User: The target is glyoxalase/bleomycin resistance protein/dioxygenase.

Target sequence: MPPHEKLNYVEFPCKDLAATKSFFQDAFGWTFVDYGPQYSAFADEGLDGGFFQSDQAATTATGSALLVFYSQKLEETQKKVESAGGTIIKPIFSFPGGRRFQFTEPSGNEFAVWSDQ

Starting minibinder: NNKGHSEKELEEGLKAYERRMQQIRFAISRLKEYLAAAGTGEKAEALKQNIKDLKQLMKDTTIAYEDEYVN

All structures and binding changes here come from computational predictions, not measurements.

Classify the binder's R30L variant as affinity-enhancing, affinity-reducing or neutral.

Model: Strongly affinity-reducing, by prediction. Arg30, on the binder's first helix, forms a salt bridge with target Glu11 and lies against target Tyr39 and Phe52. Leucine lacks both the charge and the reach, which may be why no reliable complex emerges. The starting design remains the baseline.

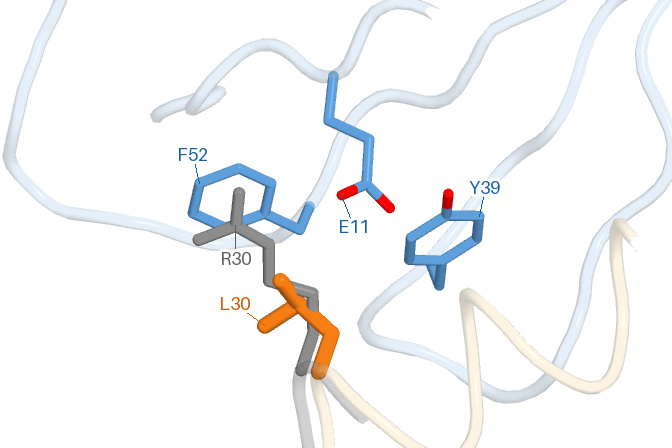
R30L beside target Glu11, Tyr39 and Phe52, with the old side chain gray, the new one orange and target residues blue. Dashes in these pictures mark polar contacts in a single prediction; the description keeps to bonds found in a majority of the models.

User: Should I prioritize L54A when choosing which binders to make?

Model: No, predicted binding falls. Leu54, on the binder's second helix, rests against target Tyr35. Alanine probably leaves that ring less well covered, though the variant's placement is too uncertain to confirm this.

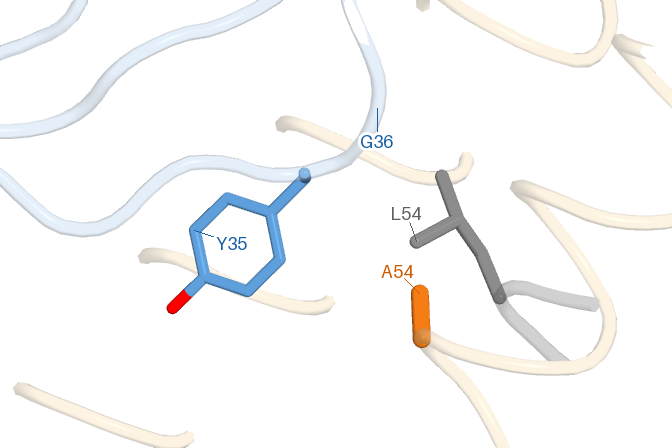
L54A near target Tyr35 and Gly36.

User: Tell me whether Q23Y affects binding.

Model: It seems to: modelled binding weakens. Gln23, on the binder's first helix, hydrogen-bonds to target Tyr35 and fits against it and Ala41. The variant has no dependable pose, but a rigid ring plausibly cannot reproduce glutamine's bonding geometry.

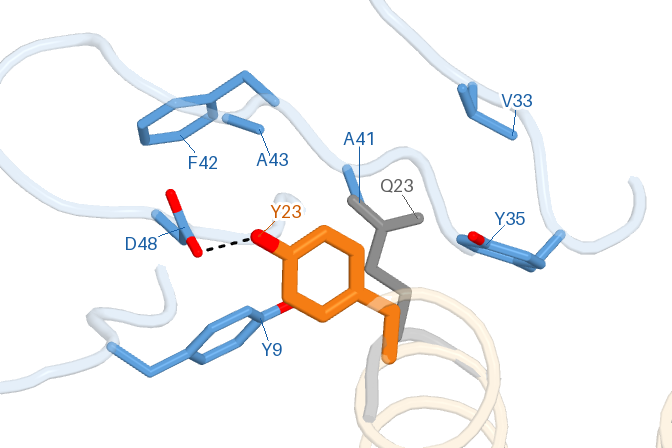
Q23Y among target residues including Tyr35 and Ala41.

User: Would A27I+L31Y be a gain or a loss?

Model: A large predicted loss. On the binder's first helix, Ala27 nestles against target Tyr35 and Tyr39, while Leu31 touches target Gln38. Branched isoleucine may crowd the two rings, but with two substitutions and no trustworthy pose, this variant cannot show which is responsible.

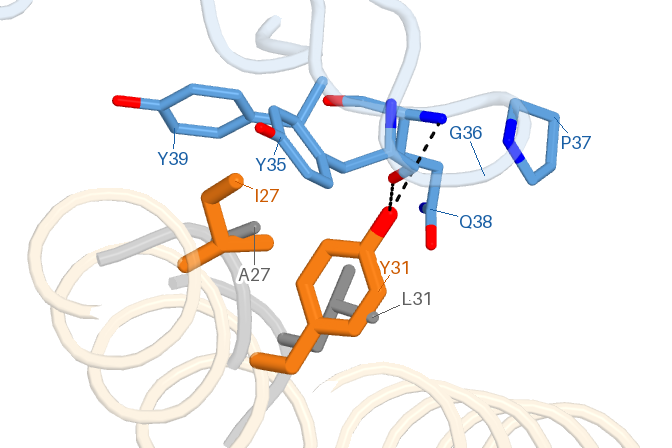
A27I+L31Y along target Tyr35 through Tyr39.

User: Rank E7K+L57M against the baseline: which binds more strongly?

Model: Neither; they look equivalent in the predictions. Binder position 7, early in the first helix, makes no lasting target contact with either charge. On the second helix, Met57 meets target Tyr35 as leucine does, one hydrophobic side chain standing in for another. Neither substitution is kept.

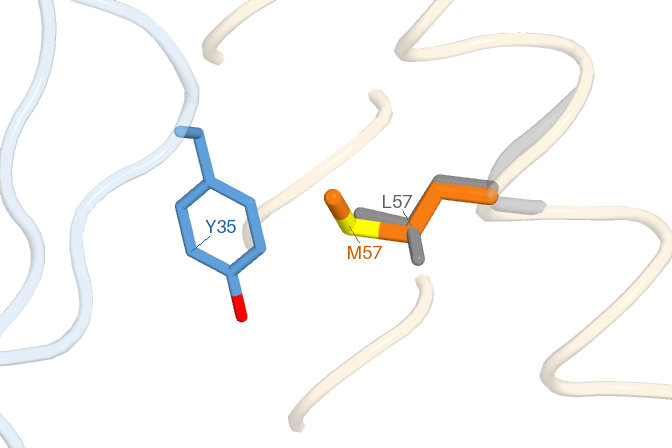
L57M beside target Tyr35.

User: How would you classify R19Y+L47E?

Model: As affinity-reducing in the model. Arg19, on the binder's first helix, forms salt bridges with target Asp44 and Asp48. Tyrosine still touches target Ala43 and Asp48 but loses both bridges. On the second helix, Glu47 turns leucine's glancing contact with target Gln38 into a hydrogen bond. The lost charge pairing is the likelier cause, although it is not isolated.

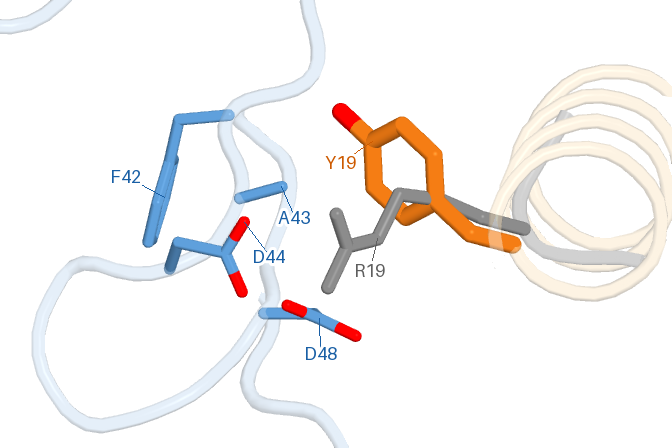
R19Y near target Ala43, Asp44 and Asp48.

User: Is Q22F+Q23E worth prioritizing?

Model: No, binding is expected to fall. Binder Gln22 hydrogen-bonds to target Asn8 and leans on Tyr9, while its neighbour Gln23 bonds to target Tyr35. Phenylalanine cannot make the first bond, and glutamate puts a charge at the second. Either could hurt, and no convincing bound arrangement is found.

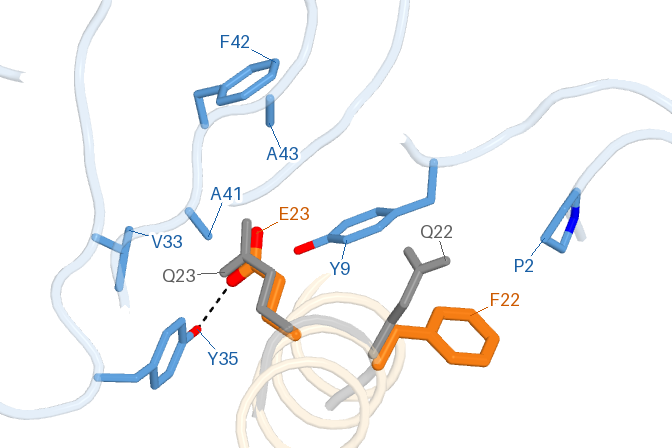
Q22F+Q23E near target Tyr9, Tyr35 and Ala41.

User: Does R20Y+R30L affect binding?

Model: It appears to: computed binding weakens sharply, and the pose becomes unreliable. Binder Arg20 only grazes target Tyr35, whereas Arg30 supplies the bridge to target Glu11. R30L alone causes a large drop, so this says little about Tyr20 except that it offers no rescue.

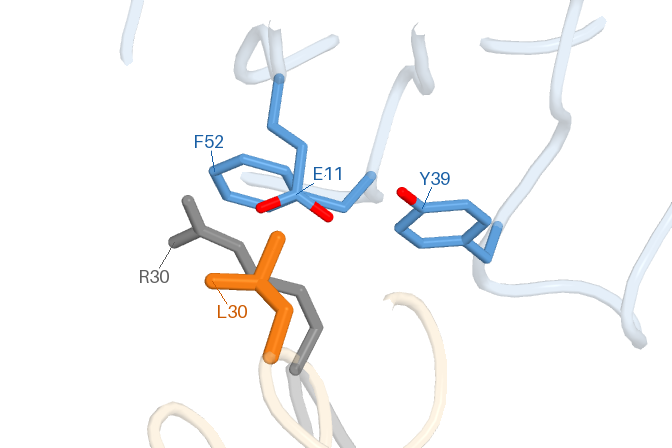
R30L with target Glu11, Tyr39 and Phe52.

User: Would R20K+F26Y be a gain or a loss?

Model: A predicted gain. Both sit on the binder's first helix. Lys20 brushes target Tyr35 as lightly as arginine does, while Tyr26 keeps phenylalanine's contact with target Tyr9 and also reaches Glu11. The added hydroxyl may suit that polar neighbour, though the pair shares the credit. This variant becomes the baseline.

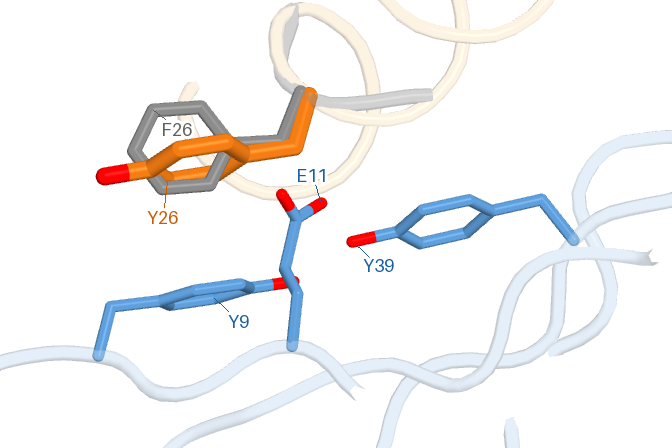
F26Y beside target Tyr9, Glu11 and Tyr39.

User: Rank R19M+Y26F against that baseline.

Model: The baseline is predicted to bind more strongly. Binder Met19 still touches target Ala43 but gives up the salt bridges to Asp44 and Asp48. Binder Phe26 retains target Tyr9 and loses Glu11. Each removes a polar group facing acidic residues, so both may contribute.

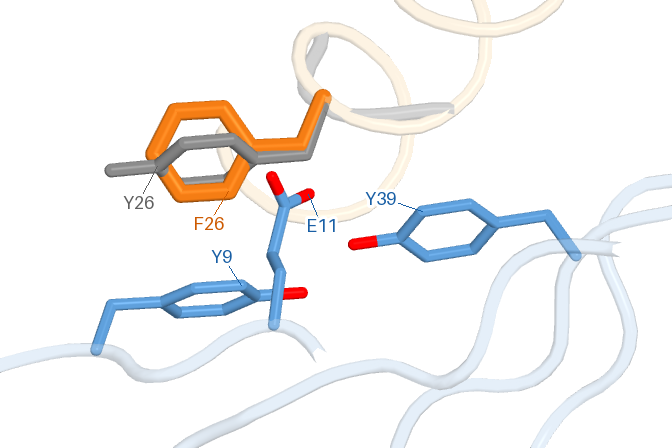
Y26F beside target Tyr9, Glu11 and Tyr39.

User: Classify Y34F+L47Y for its effect on affinity.

Model: Affinity-enhancing, according to the prediction. On the binder's first helix, Tyr34 touches target Gln38 and Gln53 and hydrogen-bonds to the latter's backbone. Phe34 gives up that bond and lies against target Gln38 and Phe52. Binder Tyr47 also settles against target Gln38, which leucine hardly reaches. Better packing may outweigh the lost bond, but the two effects are not separated. Both substitutions enter the baseline.

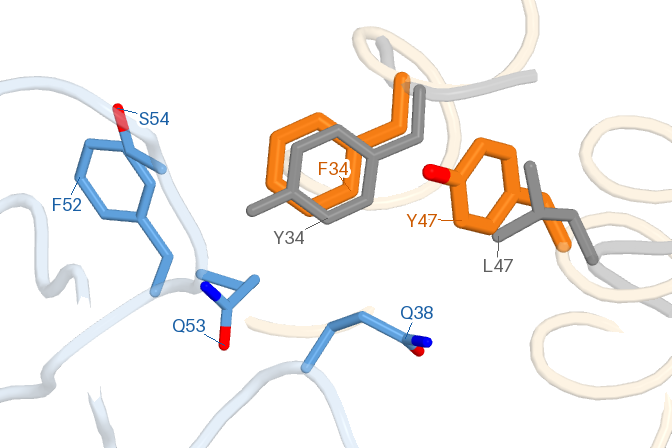
Y34F+L47Y near target Gln38, Phe52 and Gln53.

User: Should I prioritize R30E?

Model: No, modelled binding falls. Binder Glu30 still lies against target Tyr39 and Phe52, but the salt bridge to target Glu11 gives way to two neighbouring negative charges. Binder Phe34 gains a contact with target Gln53 without making up the difference. Since the packing survives, arginine's charge probably matters in itself.

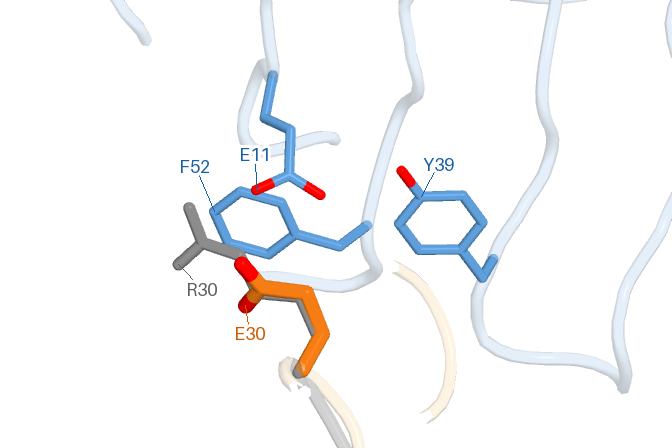
R30E with target Glu11, Tyr39 and Phe52.

User: Tell me whether Q22F+R30A changes binding.

Model: It seems to: predicted binding is far weaker, with no well-defined complex. The binder loses the side chains that hydrogen-bond to target Asn8 and pair with Glu11, and alanine is probably too short to cover target Tyr39 and Phe52. This fits the other Arg30 replacements, although Q22F may add to the damage.

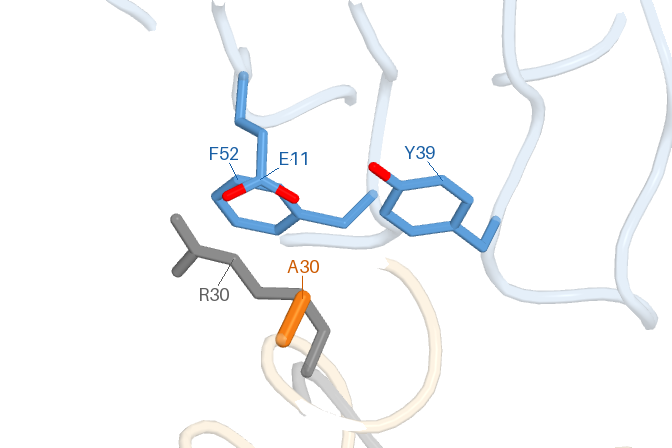
R30A with target Glu11, Tyr39 and Phe52.

User: Is Q23K a gain or a loss?

Model: A loss, as computed. Binder Lys23 gains a salt bridge to target Asp48 and a contact with Tyr9, but drops the hydrogen bond to Tyr35. Binder Asn50 picks up target Pro37, while binder Arg19, Gln22 and Ala27 lose their packing against target Ala43, Tyr9 and Tyr35, respectively. The new charge pair apparently comes at the expense of the surrounding fit.

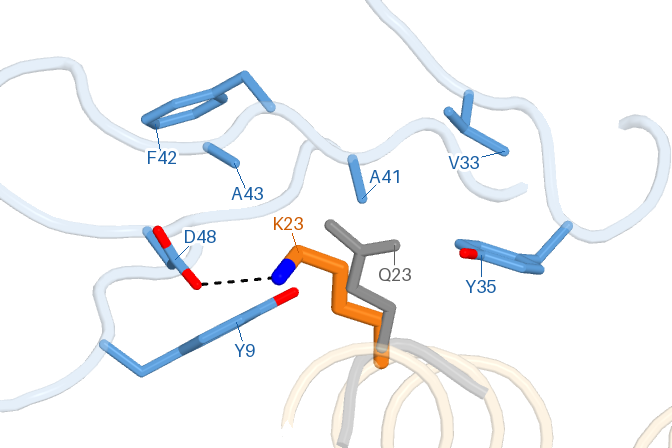
Q23K among target Tyr9, Tyr35, Ala41 and Asp48.

User: Which binds more strongly, L31Y or the baseline?

Model: The variant appears stronger in the model. Binder Leu31 touches only target Gln38, whereas tyrosine lies along target Tyr35, Gly36 and Gln38 and hydrogen-bonds to the backbone of Tyr35 and Gln38. That seems to outweigh two lost contacts, binder Tyr26 with target Tyr39 and binder Tyr47 with target Gln38. It also points to isoleucine as the problem in A27I+L31Y, although the background differs. L31Y joins the baseline.

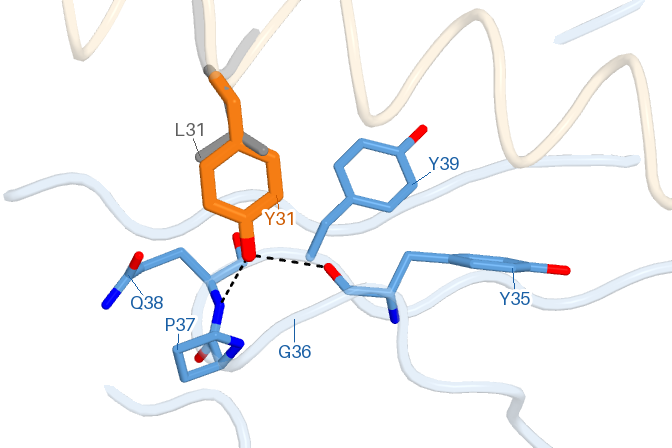
L31Y along target Tyr35, Gly36 and Gln38.

User: How does Y26W classify?

Model: As affinity-reducing, by prediction. Binder Trp26 keeps tyrosine's contact with target Tyr9 but not with Glu11. Binder Gln22 also loses its hydrogen bond to target Asn8 and its contact with Tyr9, suggesting that the larger ring unsettles its neighbour one helical turn away. Tyr26 stays.

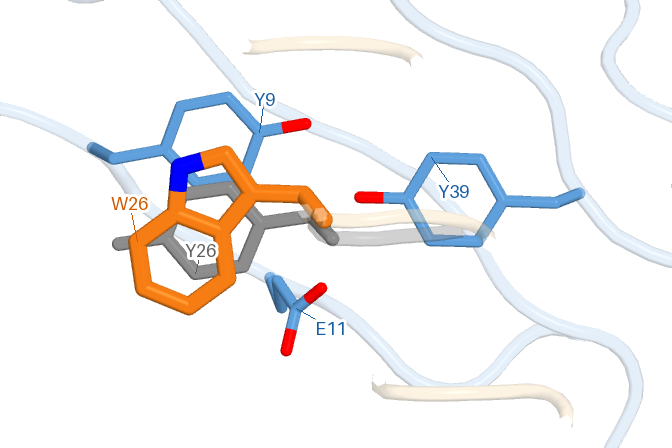
Y26W beside target Tyr9, Glu11 and Tyr39.

User: Which design ranks best overall?

Model: The one carrying R20K+F26Y+L31Y+Y34F+L47Y. It is predicted to bind far better than the start, with a confidently modelled interface.

Its sequence: NNKGHSEKELEEGLKAYERKMQQIRYAISRYKEFLAAAGTGEKAEAYKQNIKDLKQLMKDTTIAYEDEYVN

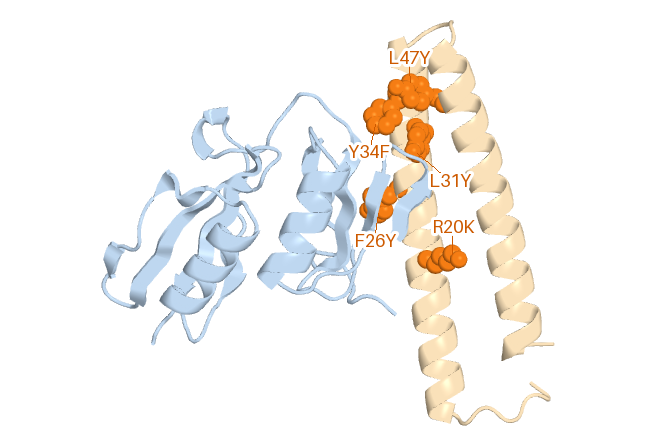
The final complex, with the target pale blue, the binder pale orange and side chains that differ from the start as orange spheres.

User: What does this target want from a binder?

Model: The predictions favor a helix that pairs with the target's acidic residues and fits closely around its tyrosines. The clearest preference is for binder Arg30 against target Glu11, Tyr39 and Phe52. Arg19 near target Asp48 also looks useful, though it is only replaced in paired substitutions.

They also favor glutamine at binder position 23, and probably 22, for hydrogen bonds to target Tyr35 and Asn8, respectively. Tyrosine suits position 26, spanning target Tyr9 and Glu11, and position 31, where it bonds to the target's backbone. Binder Phe34 and Tyr47 are favored as a pair. Target Tyr35 appears to want hydrophobic cover from the second helix, with leucine at 54 and leucine or methionine at 57.

On the binder, the predictions argue against replacing Arg30, shrinking Leu54 to alanine, putting tyrosine or lysine at 23, using tryptophan at 26 and, less certainly, enlarging Ala27.